A surface crowded with arginines poses an awkward chemical problem. Their positive charges invite acidic partners, but pairing exposed charges costs both sides some of their water, and the hydrophobic side chains and polar loops between them have needs of their own. Such was the site on this target, a nuclear transport factor 2 family protein from Streptomyces.

Target sequence: MTLSAPTPLTEHARRPRLTSARAESLVRRWHRSLTDRRPLDELTAHLTNGLRLDLPSGVVRGVEGFRRWYEAGDLLPLAGHAVALTGVDVRLLSPLHAEVTTTTITGPGAVPTRHEWWVVRQPDGPRIRTISVRQPAVAPAAARTALLSA

The starting design was a helical minibinder of 93 residues: MSDRFRGLERFVERVEYGLGRLGVSFIAELRRAETREEFDRLLEDLEEQFIAVDNRLFKIADKYDLEDEIDKLVRRVLIDVLRTARVLEARYD

The two are predicted to dock like this:
């Protein structure tokens, strides 16, 4: 089976190691691109083929799933109200893998939402493999109702 | 019970077995590293190989609607390998 084949001896020429700064930079820039509604191609350039978004509304798989989700336009679970991330904590697992925890504020009166990211360095640069919402934003209907009533 | 369901079960079992063997092979190679520089280089090479495997498995899993099962197996093997690698890394200081 090819999965048990000997390890390649190829060096990683021109492939900088993943660092906390690079993982944080990717995550902050990608989040900003999302909240700014940048063109789809700019967003997908930093996603793995096996992307997974664990959202309150369900799971989004792959770049095509991301395209459909992005074009549907309900970005609040990840983007928030154009507020920059208020916290970023990187745990480097290795030169190629990092776990990133972020905090953002989604809407007036909202509880801070925590997201967990899995970042991997692929041959052409770091990419986002997974984003999971850990503390979803206040339920959109309840939060929107409170906002509208105020 | 259809042969298709049995075929998919055997596919998942084969993936689990292959990933397990890959993990054991990675650790065996890391254990043989004589210097910290050799260890770091091997770990990077092995992780890149793992990422390529992850990408290939996703394409197959997506075709058969097995993404969640395969994702769980992949994450389990990766985390186990990295935990062991951190223990082995302590040998160098």
């Amino acid at each position: 089976m090819t999965l048990s084949a000997p390890t390649p001896l190829t060096e990683h020429a021109r492939r900088p190691r993943l660092t906390s700064a690079r993982a944080e930079s990717l995550v902050r820039r990608w989040h900003r691109s999302l909240t700014d509604r940048r063109p789809l191609d700019e967003l997908t350039a930093h996603l793995t083929n096996g992307l997974r978004l664990d959202l309150p509304s369900g799971v989004v798989r792959g770049v095509e799933g991301f395209r459909r989700w992005y074009e549907a336009g309900d970005l609040l679970p990840l983007a928030g109200h154009a507020v920059a991330l208020t916290g970023v904590d990187v745990r480097l697992l290795s030169p190629l893998h990092a776990e990133v925890t972020t905090t953002t504020i989604t809407g007036p009166g909202a509880v801070p939402t925590r997201h967990e990211w899995w970042v991997v360095r692929q041959p052409d640069g770091p990419r986002i493999r997974t984003i999971s919402v850990r503390q979803p934003a206040v339920a959109p209907a309840a939060a929107r109702t409170a906002l509208l009533s105020a | 019970m259809s042969d298709r369901f049995r075929g998919l079960e055997r596919f998942v079992e084969r993936v689990e077995y292959g990933l397990g063997r890959l993990g054991v092979s990675f650790i065996a190679e890391l254990r043989r590293a004589e210097t910290r520089e050799e260890f770091d280089r091997l770990l990077e090479d092995l992780e890149e190989q793992f990422i390529a495997v992850d990408n290939r498995l996703f394409k197959i899993a997506d075709k058969y609607d097995l993404e969640d099962e395969i994702d769980k197996l992949v994450r389990r093997v990766l985390i186990d390998v990295l935990r062991t690698a951190r223990v082995l890394e302590a040998r160098y200081d």

All structures and binding outcomes described here came from computation, and none was measured in an experiment. Each mutant was made from, and compared with, the working design, meaning the best one up to that point.

## Mutant 1: positions 46 and 68

Changing leucine 46 to serine in helix 2 and aspartate 68 to valine in helix 3 was predicted to weaken binding. Neither the starting design nor the mutant could be placed reliably on the target, so contacts could not explain the result. In general, serine favors a helix less than leucine does, and losing an acid may reduce attraction to a basic surface. Both edits were dropped.

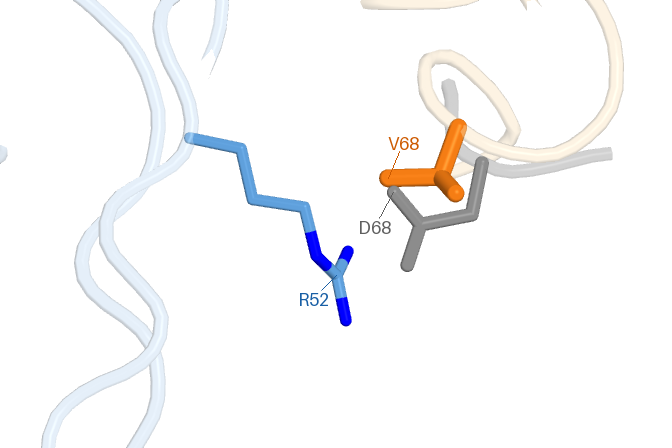
Aspartate 68 to valine near target Arg52, with the old binder laid onto the new pose, the old side chain in gray, the new one in orange and the target residue in blue. The close-ups each come from a single predicted structure, whose polar contacts are dashed; the discussion ignores those that don't recur across predictions.

## Mutant 2: positions 41 and 55

With arginine 41 to glutamate and asparagine 55 to aspartate, both in helix 2, the binder ranked better. It now adopted a well-defined pose, in which Asp55 rested against target Asn49 and Glu41 grazed target Arg14. Both edits made the binder more negative, which plausibly suited the many arginines, although their contributions could not be separated. This mutant became the working design.

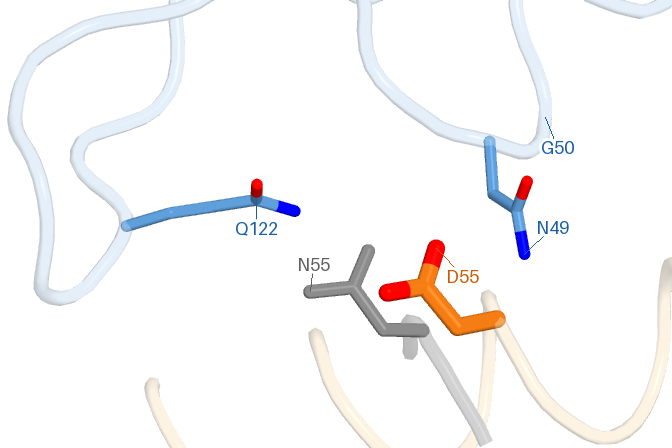
Asparagine 55 to aspartate, with target Asn49, Gly50 and Gln122.

## Mutant 3: position 54

The predicted effect of aspartate 54 to glutamine, in helix 2, was negative. Asp54 had formed a salt bridge with target Arg129, and with glutamine in its place the binder's position became uncertain. A neutral amide can form hydrogen bonds but cannot balance an arginine's charge, so the ion pair probably helped to locate the helix. Asp54 stayed.

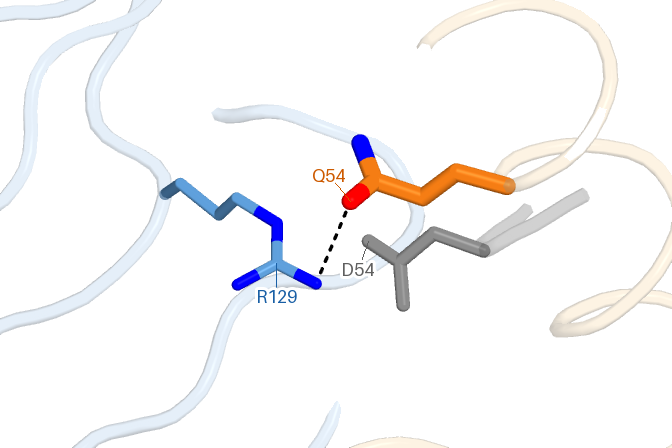
Aspartate 54 to glutamine, with target Arg129.

## Mutant 4: position 55

Next door, aspartate 55 to alanine was predicted to impair binding. The aspartate had lain against target Asn49, whereas the mutant had no dependable pose. Alanine is generally the better helix former, so the loss suggested that Asp55 contributed through its charge or its polar fit to that target loop. The working design kept the aspartate.

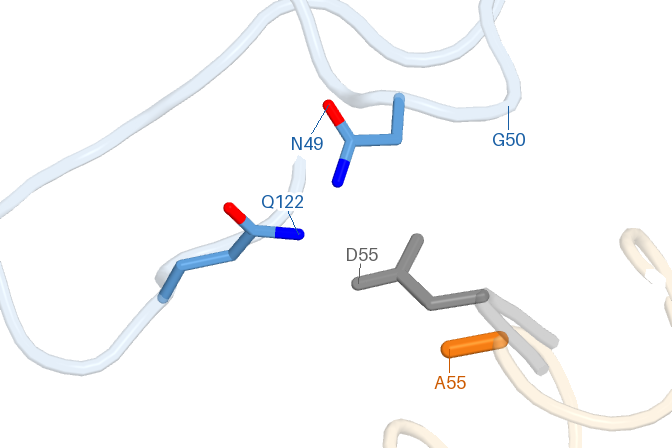
Aspartate 55 to alanine, with target Asn49, Gly50 and Gln122.

## Mutant 5: position 79

Changing isoleucine 79 to arginine in helix 3 left predicted binding about the same. Ile79 had only brushed target Leu93, while Arg79 formed a salt bridge with target Glu99. The cost of ordering and partly dehydrating a long, charged side chain may have cancelled that attraction. The edit was not carried forward.

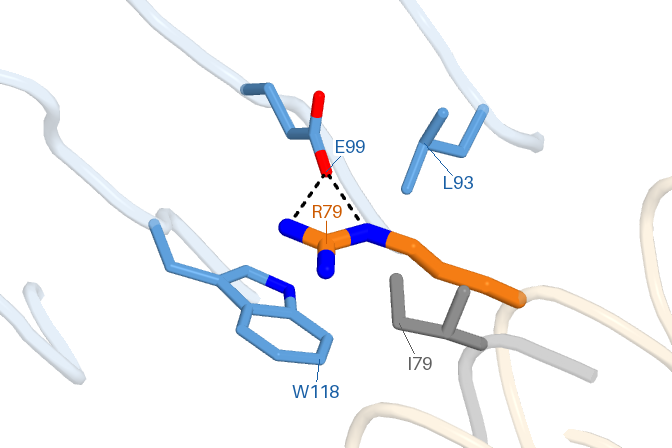
Isoleucine 79 to arginine, with target Leu93, Glu99 and Trp118.

## Mutant 6: positions 37, 47 and 51

This mutant combined glutamate 37 to glutamine, glutamate 47 to lysine and isoleucine 51 to glycine, all in helix 2, and it ranked worse. Glu37 had made no lasting contact, but Glu47 had hydrogen-bonded to target Ser94 and His97 and lain against Leu96. Ile51 had covered target Leu96, His97 and Gln122.

The mutant could no longer be placed with confidence. Lysine cannot accept hydrogen bonds as a carboxylate does, and glycine removes hydrophobic surface while loosening a helix, so either could have been responsible. All three edits were discarded.

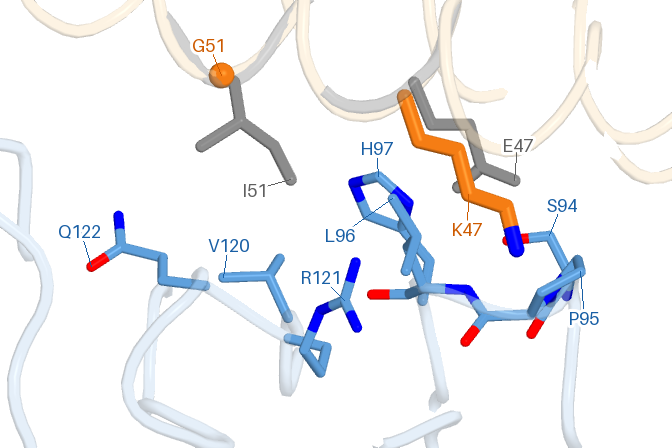
Glutamate 47 to lysine and isoleucine 51 to glycine, laid onto the earlier design's pose, with target residues including Ser94, Leu96, His97 and Gln122.

## Mutant 7: positions 43, 68 and 75

Leucine 43 to proline in helix 2, together with aspartate 68 to glutamate and arginine 75 to tyrosine in helix 3, was predicted to weaken binding greatly. Leu43 had sat against target Pro95, and Asp68 had paired with target Arg52. Arg75 had leaned on target Trp118 and hydrogen-bonded to Thr130, despite the nearby positive charges of target Arg52 and Arg129.

No reliable pose remained. Proline was a natural suspect because it interrupts a helix's backbone hydrogen bonds, but the longer acid or the lost arginine could also have mattered. None of the edits was kept.

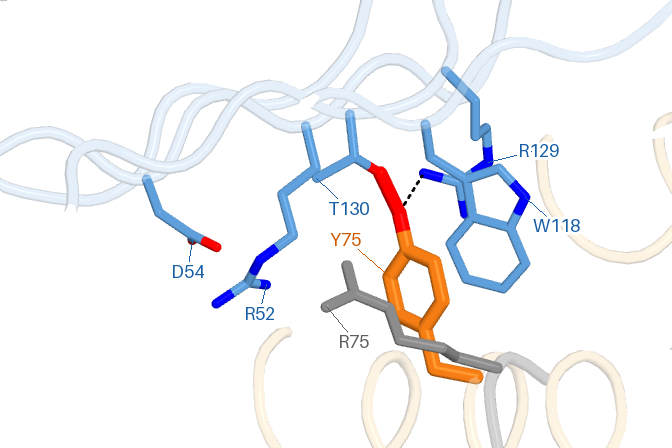
Arginine 75 to tyrosine, with the target's Arg52, Asp54, Trp118, Arg129 and Thr130.

## Mutant 8: positions 24, 36 and 67

Valine 24 to glutamate in helix 1, arginine 36 to lysine in helix 2 and glutamate 67 to leucine in helix 3 were together predicted to improve binding. Positions 24 and 36 had no persistent target contact before or after, while Leu67 lay against target Arg61, as Glu67 had. Leucine may have suited the hydrocarbon stem of that arginine, but the contacts did not reveal which edit helped. All three entered the working design.

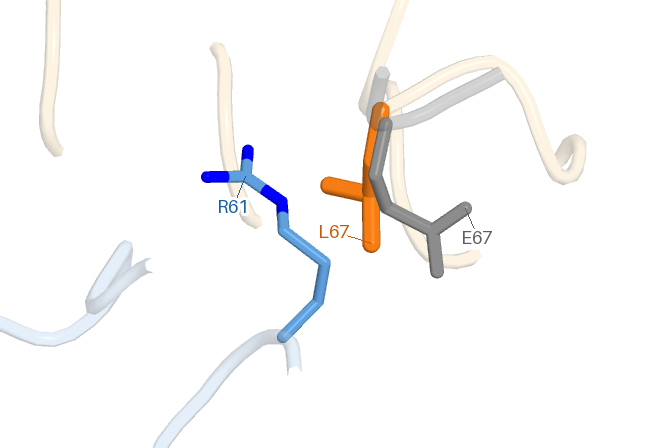
Glutamate 67 to leucine, with target Arg61.

## Mutant 9: position 49

The ranking was essentially unchanged by glutamine 49 to arginine. Although this position lay on helix 2 among interface residues, neither side chain engaged the target consistently, which probably explained why an extra positive charge was tolerated. Gln49 was retained.

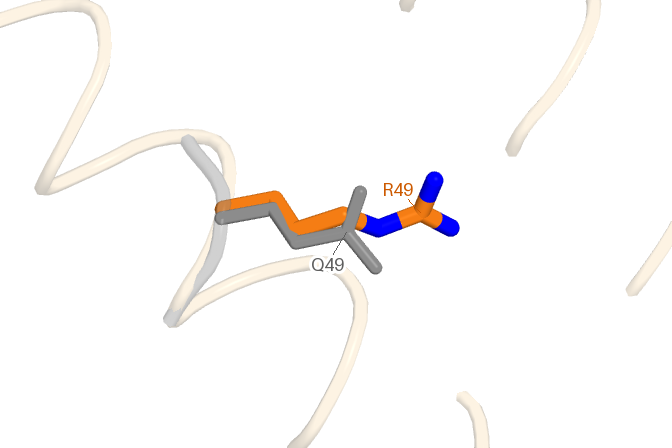
Glutamine 49 to arginine, with no target residue near enough to be drawn.

## Mutant 10: positions 47 and 75

Pairing glutamate 47 to lysine in helix 2 with arginine 75 to methionine in helix 3 had a strongly negative predicted effect. In the working design, Glu47 hydrogen-bonded to target Ser94 and His97, and Arg75 rested on target Trp118. The mutant lacked a well-defined pose.

Lysine reversed the charge at a polar contact, and methionine gave up the attraction that a cation can have for an aromatic ring. Both positions had now been changed in two mutants that lost their pose, though never alone, so the blame could not be divided. Both edits were rejected.

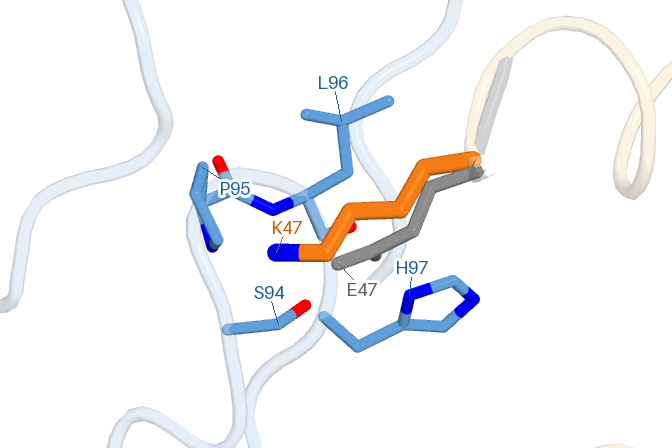
Glutamate 47 to lysine, laid onto the earlier design's pose, with target Ser94, Pro95, Leu96 and His97.

## Mutant 11: position 44

A single edit in helix 2, glutamate 44 to isoleucine, was predicted to strengthen binding greatly. Glu44 had formed salt bridges with target Arg17 and Arg121 and touched Leu96. Ile44 instead nestled against target Arg15, Arg17 and Pro95.

Its neighbors on the binder adjusted too. Asp45 gained a salt bridge with target Arg15, Glu47 gained a hydrogen bond to the backbone of target Leu96, and Glu48 exchanged its salt bridge with target Arg121 for packing against Arg15. The proline ring and arginine stems apparently offered a nonpolar patch that, with these adjustments, was worth more than the lost ion pairs. Ile44 was carried forward.

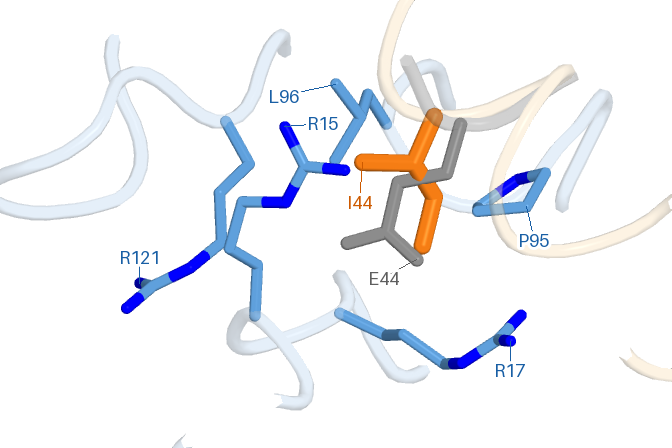
Glutamate 44 to isoleucine, with target Arg15, Arg17, Pro95, Leu96 and Arg121.

## Mutant 12: positions 45 and 78

With aspartate 45 to tyrosine in helix 2 and leucine 78 to glutamine in helix 3, the binder ranked worse. Tyr45 lay against target His12, replacing the salt bridge to Arg15. Leu78 had fitted against target His97 and Trp118, whereas Gln78 scarcely reached His97.

The pose also shifted. Binder Asp55 gained hydrogen bonds and packing with target Asn49, but Phe58 left target Gly62 and Asp71 lost its salt bridge to target Arg52. The lost ion pairs and poorer cover of the aromatic patch may both have contributed. Neither edit was adopted.

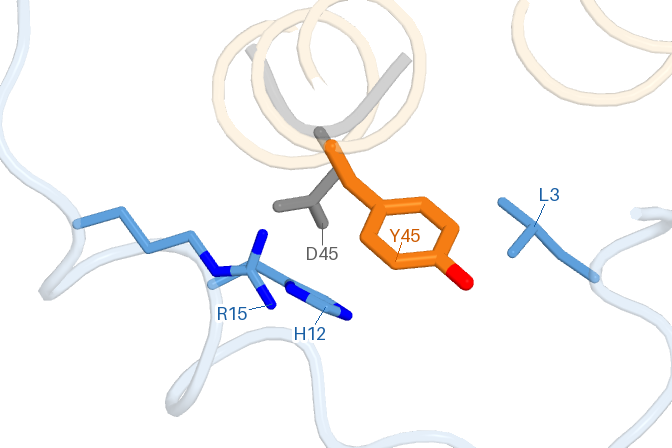
Aspartate 45 to tyrosine, with the old binder laid onto the new pose, beside target Leu3, His12 and Arg15.

## Mutant 13: position 58

For phenylalanine 58 to glycine, in helix 2, the predicted effect was positive. The ring had spread across target Asn49, Gly50, Arg61 and Gly62, while glycine only skimmed Asn49 and Gly50. Binder Asp55, however, now hydrogen-bonded to both the backbone and side chain of target Asn49, and Ile51 reached target Val120.

The bulky ring may have kept helix 2 from settling closely, and relieving that seemed to outweigh the loss of binder Asp71's salt bridges to target Arg52 and Arg61. Gly58 joined the working design.

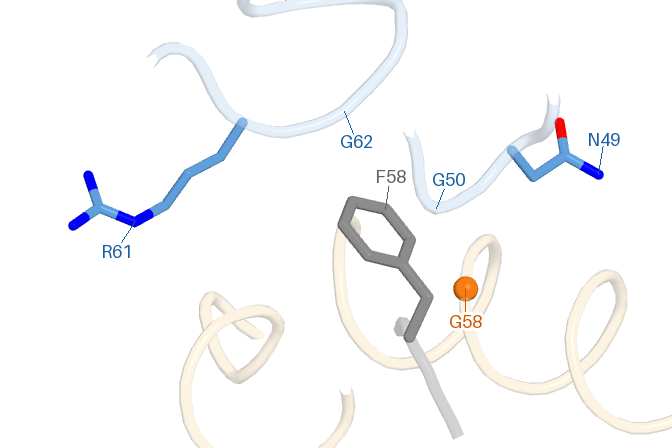
Phenylalanine 58 to glycine, with target Asn49, Gly50, Arg61 and Gly62.

## Mutant 14: positions 44 and 59

Isoleucine 44 to glutamine and lysine 59 to histidine, both in helix 2, were predicted to impair binding severely. His59 touched target Asn49, as Lys59 had. Gln44 hydrogen-bonded to target Arg17 and the backbone of Pro16 and lay against Arg17 and Leu96, but it lacked isoleucine's contact with Pro95.

Position 44 was the likelier cause, since polar glutamate had also ranked far below isoleucine there, though a cost from His59 could not be excluded. The working design stayed as it was.

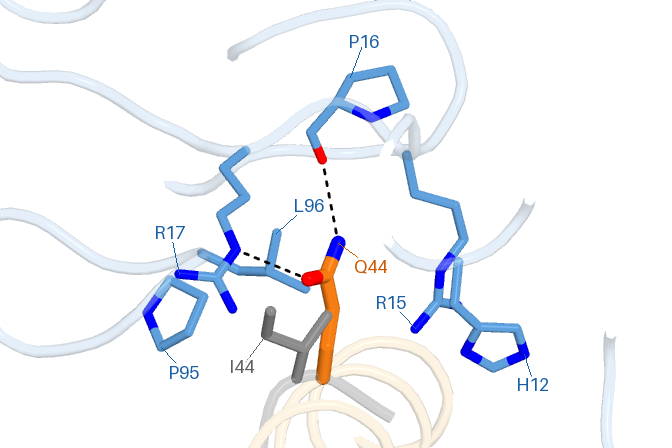
Isoleucine 44 to glutamine, with target residues including Pro16, Arg17, Pro95 and Leu96.

## Mutant 15: positions 17, 49 and 62

Tyrosine 17 to glutamate in helix 1, with glutamine 49 to arginine and aspartate 62 to valine in helix 2, had a roughly neutral predicted effect. Positions 17 and 49 held no stable target contact in either form. Asp62 had made glancing contacts with target Asn49 and the stretch from Arg61 to Glu64, while Val62 sat against Arg61 and Gly62.

Binder Leu67 gained contact with target Gly50, but Asp68 lost its packing against target Arg61, and Arg75 its hydrogen bond to target Thr130. These changes may have offset one another, and the edits were set aside.

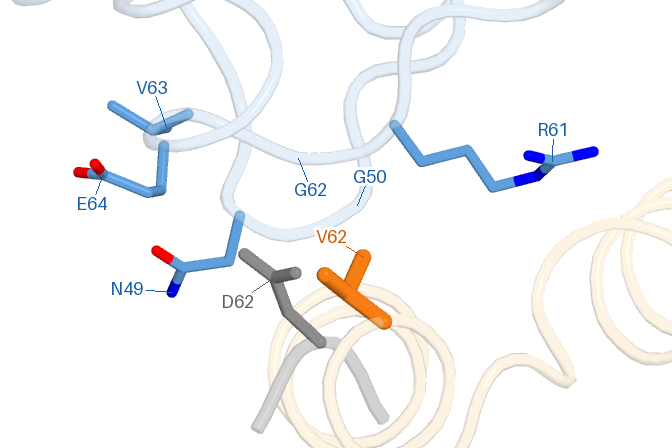
Aspartate 62 to valine, with target Asn49, Gly50 and Arg61 through Glu64.

## The resulting design

The best design was mutant 13, which ranked far better than the start. It carried valine 24 to glutamate, arginine 36 to lysine, arginine 41 to glutamate, glutamate 44 to isoleucine, asparagine 55 to aspartate, phenylalanine 58 to glycine and glutamate 67 to leucine. Helices 2 and 3 formed its confidently predicted interface.

Final sequence: MSDRFRGLERFVERVEYGLGRLGESFIAELRRAETKEEFDELLIDLEEQFIAVDDRLGKIADKYDLLDEIDKLVRRVLIDVLRTARVLEARYD

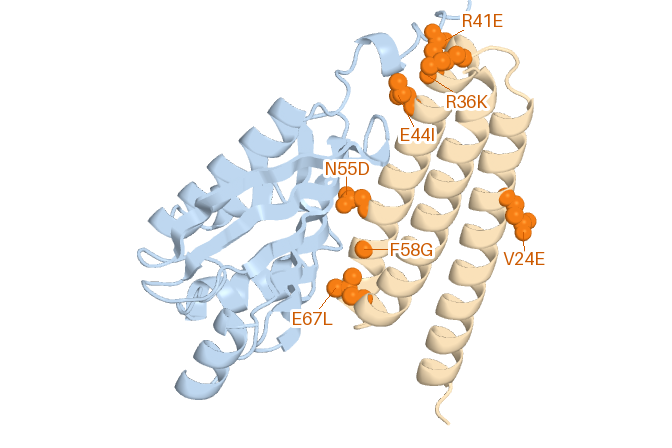
The final complex, with the target in pale blue, the binder in pale orange and the side chains that differ from the start as orange spheres.

## What this target wanted

The predictions favored a mix of acidic and hydrophobic side chains along helix 2. Single edits gave the clearest evidence: aspartate at binder position 54 for target Arg129, aspartate at 55 for target Asn49 and Gln122, isoleucine at 44 against target Arg17 and Pro95, and glycine over phenylalanine at 58, beside target Asn49 and Gly50.

Combined edits gave less direct support to binder Glu47, which hydrogen-bonded to target Ser94, His97 and the Leu96 backbone, and to Arg75 against target Trp118. The same held for hydrophobic side chains at 43 on target Pro95, at 51 on Leu96 and His97, at 67 on Arg61 and at 78 on His97 and Trp118. Further salt bridges in the final model joined binder Glu48 to target Arg15, Asp68 to Arg52 and Arg61, and Asp71 to Arg129, though none was tested alone.

The predictions disfavored neutralizing the acids at 54 and 55, a polar side chain at 44 and a bulky ring at 58. Less certainly, they also disfavored lysine at 47, proline at 43 and glycine at 51. Overall, they favored acids where a specific partner lay within reach and nonpolar side chains against the target's rings and arginine stems, even when that cost a salt bridge.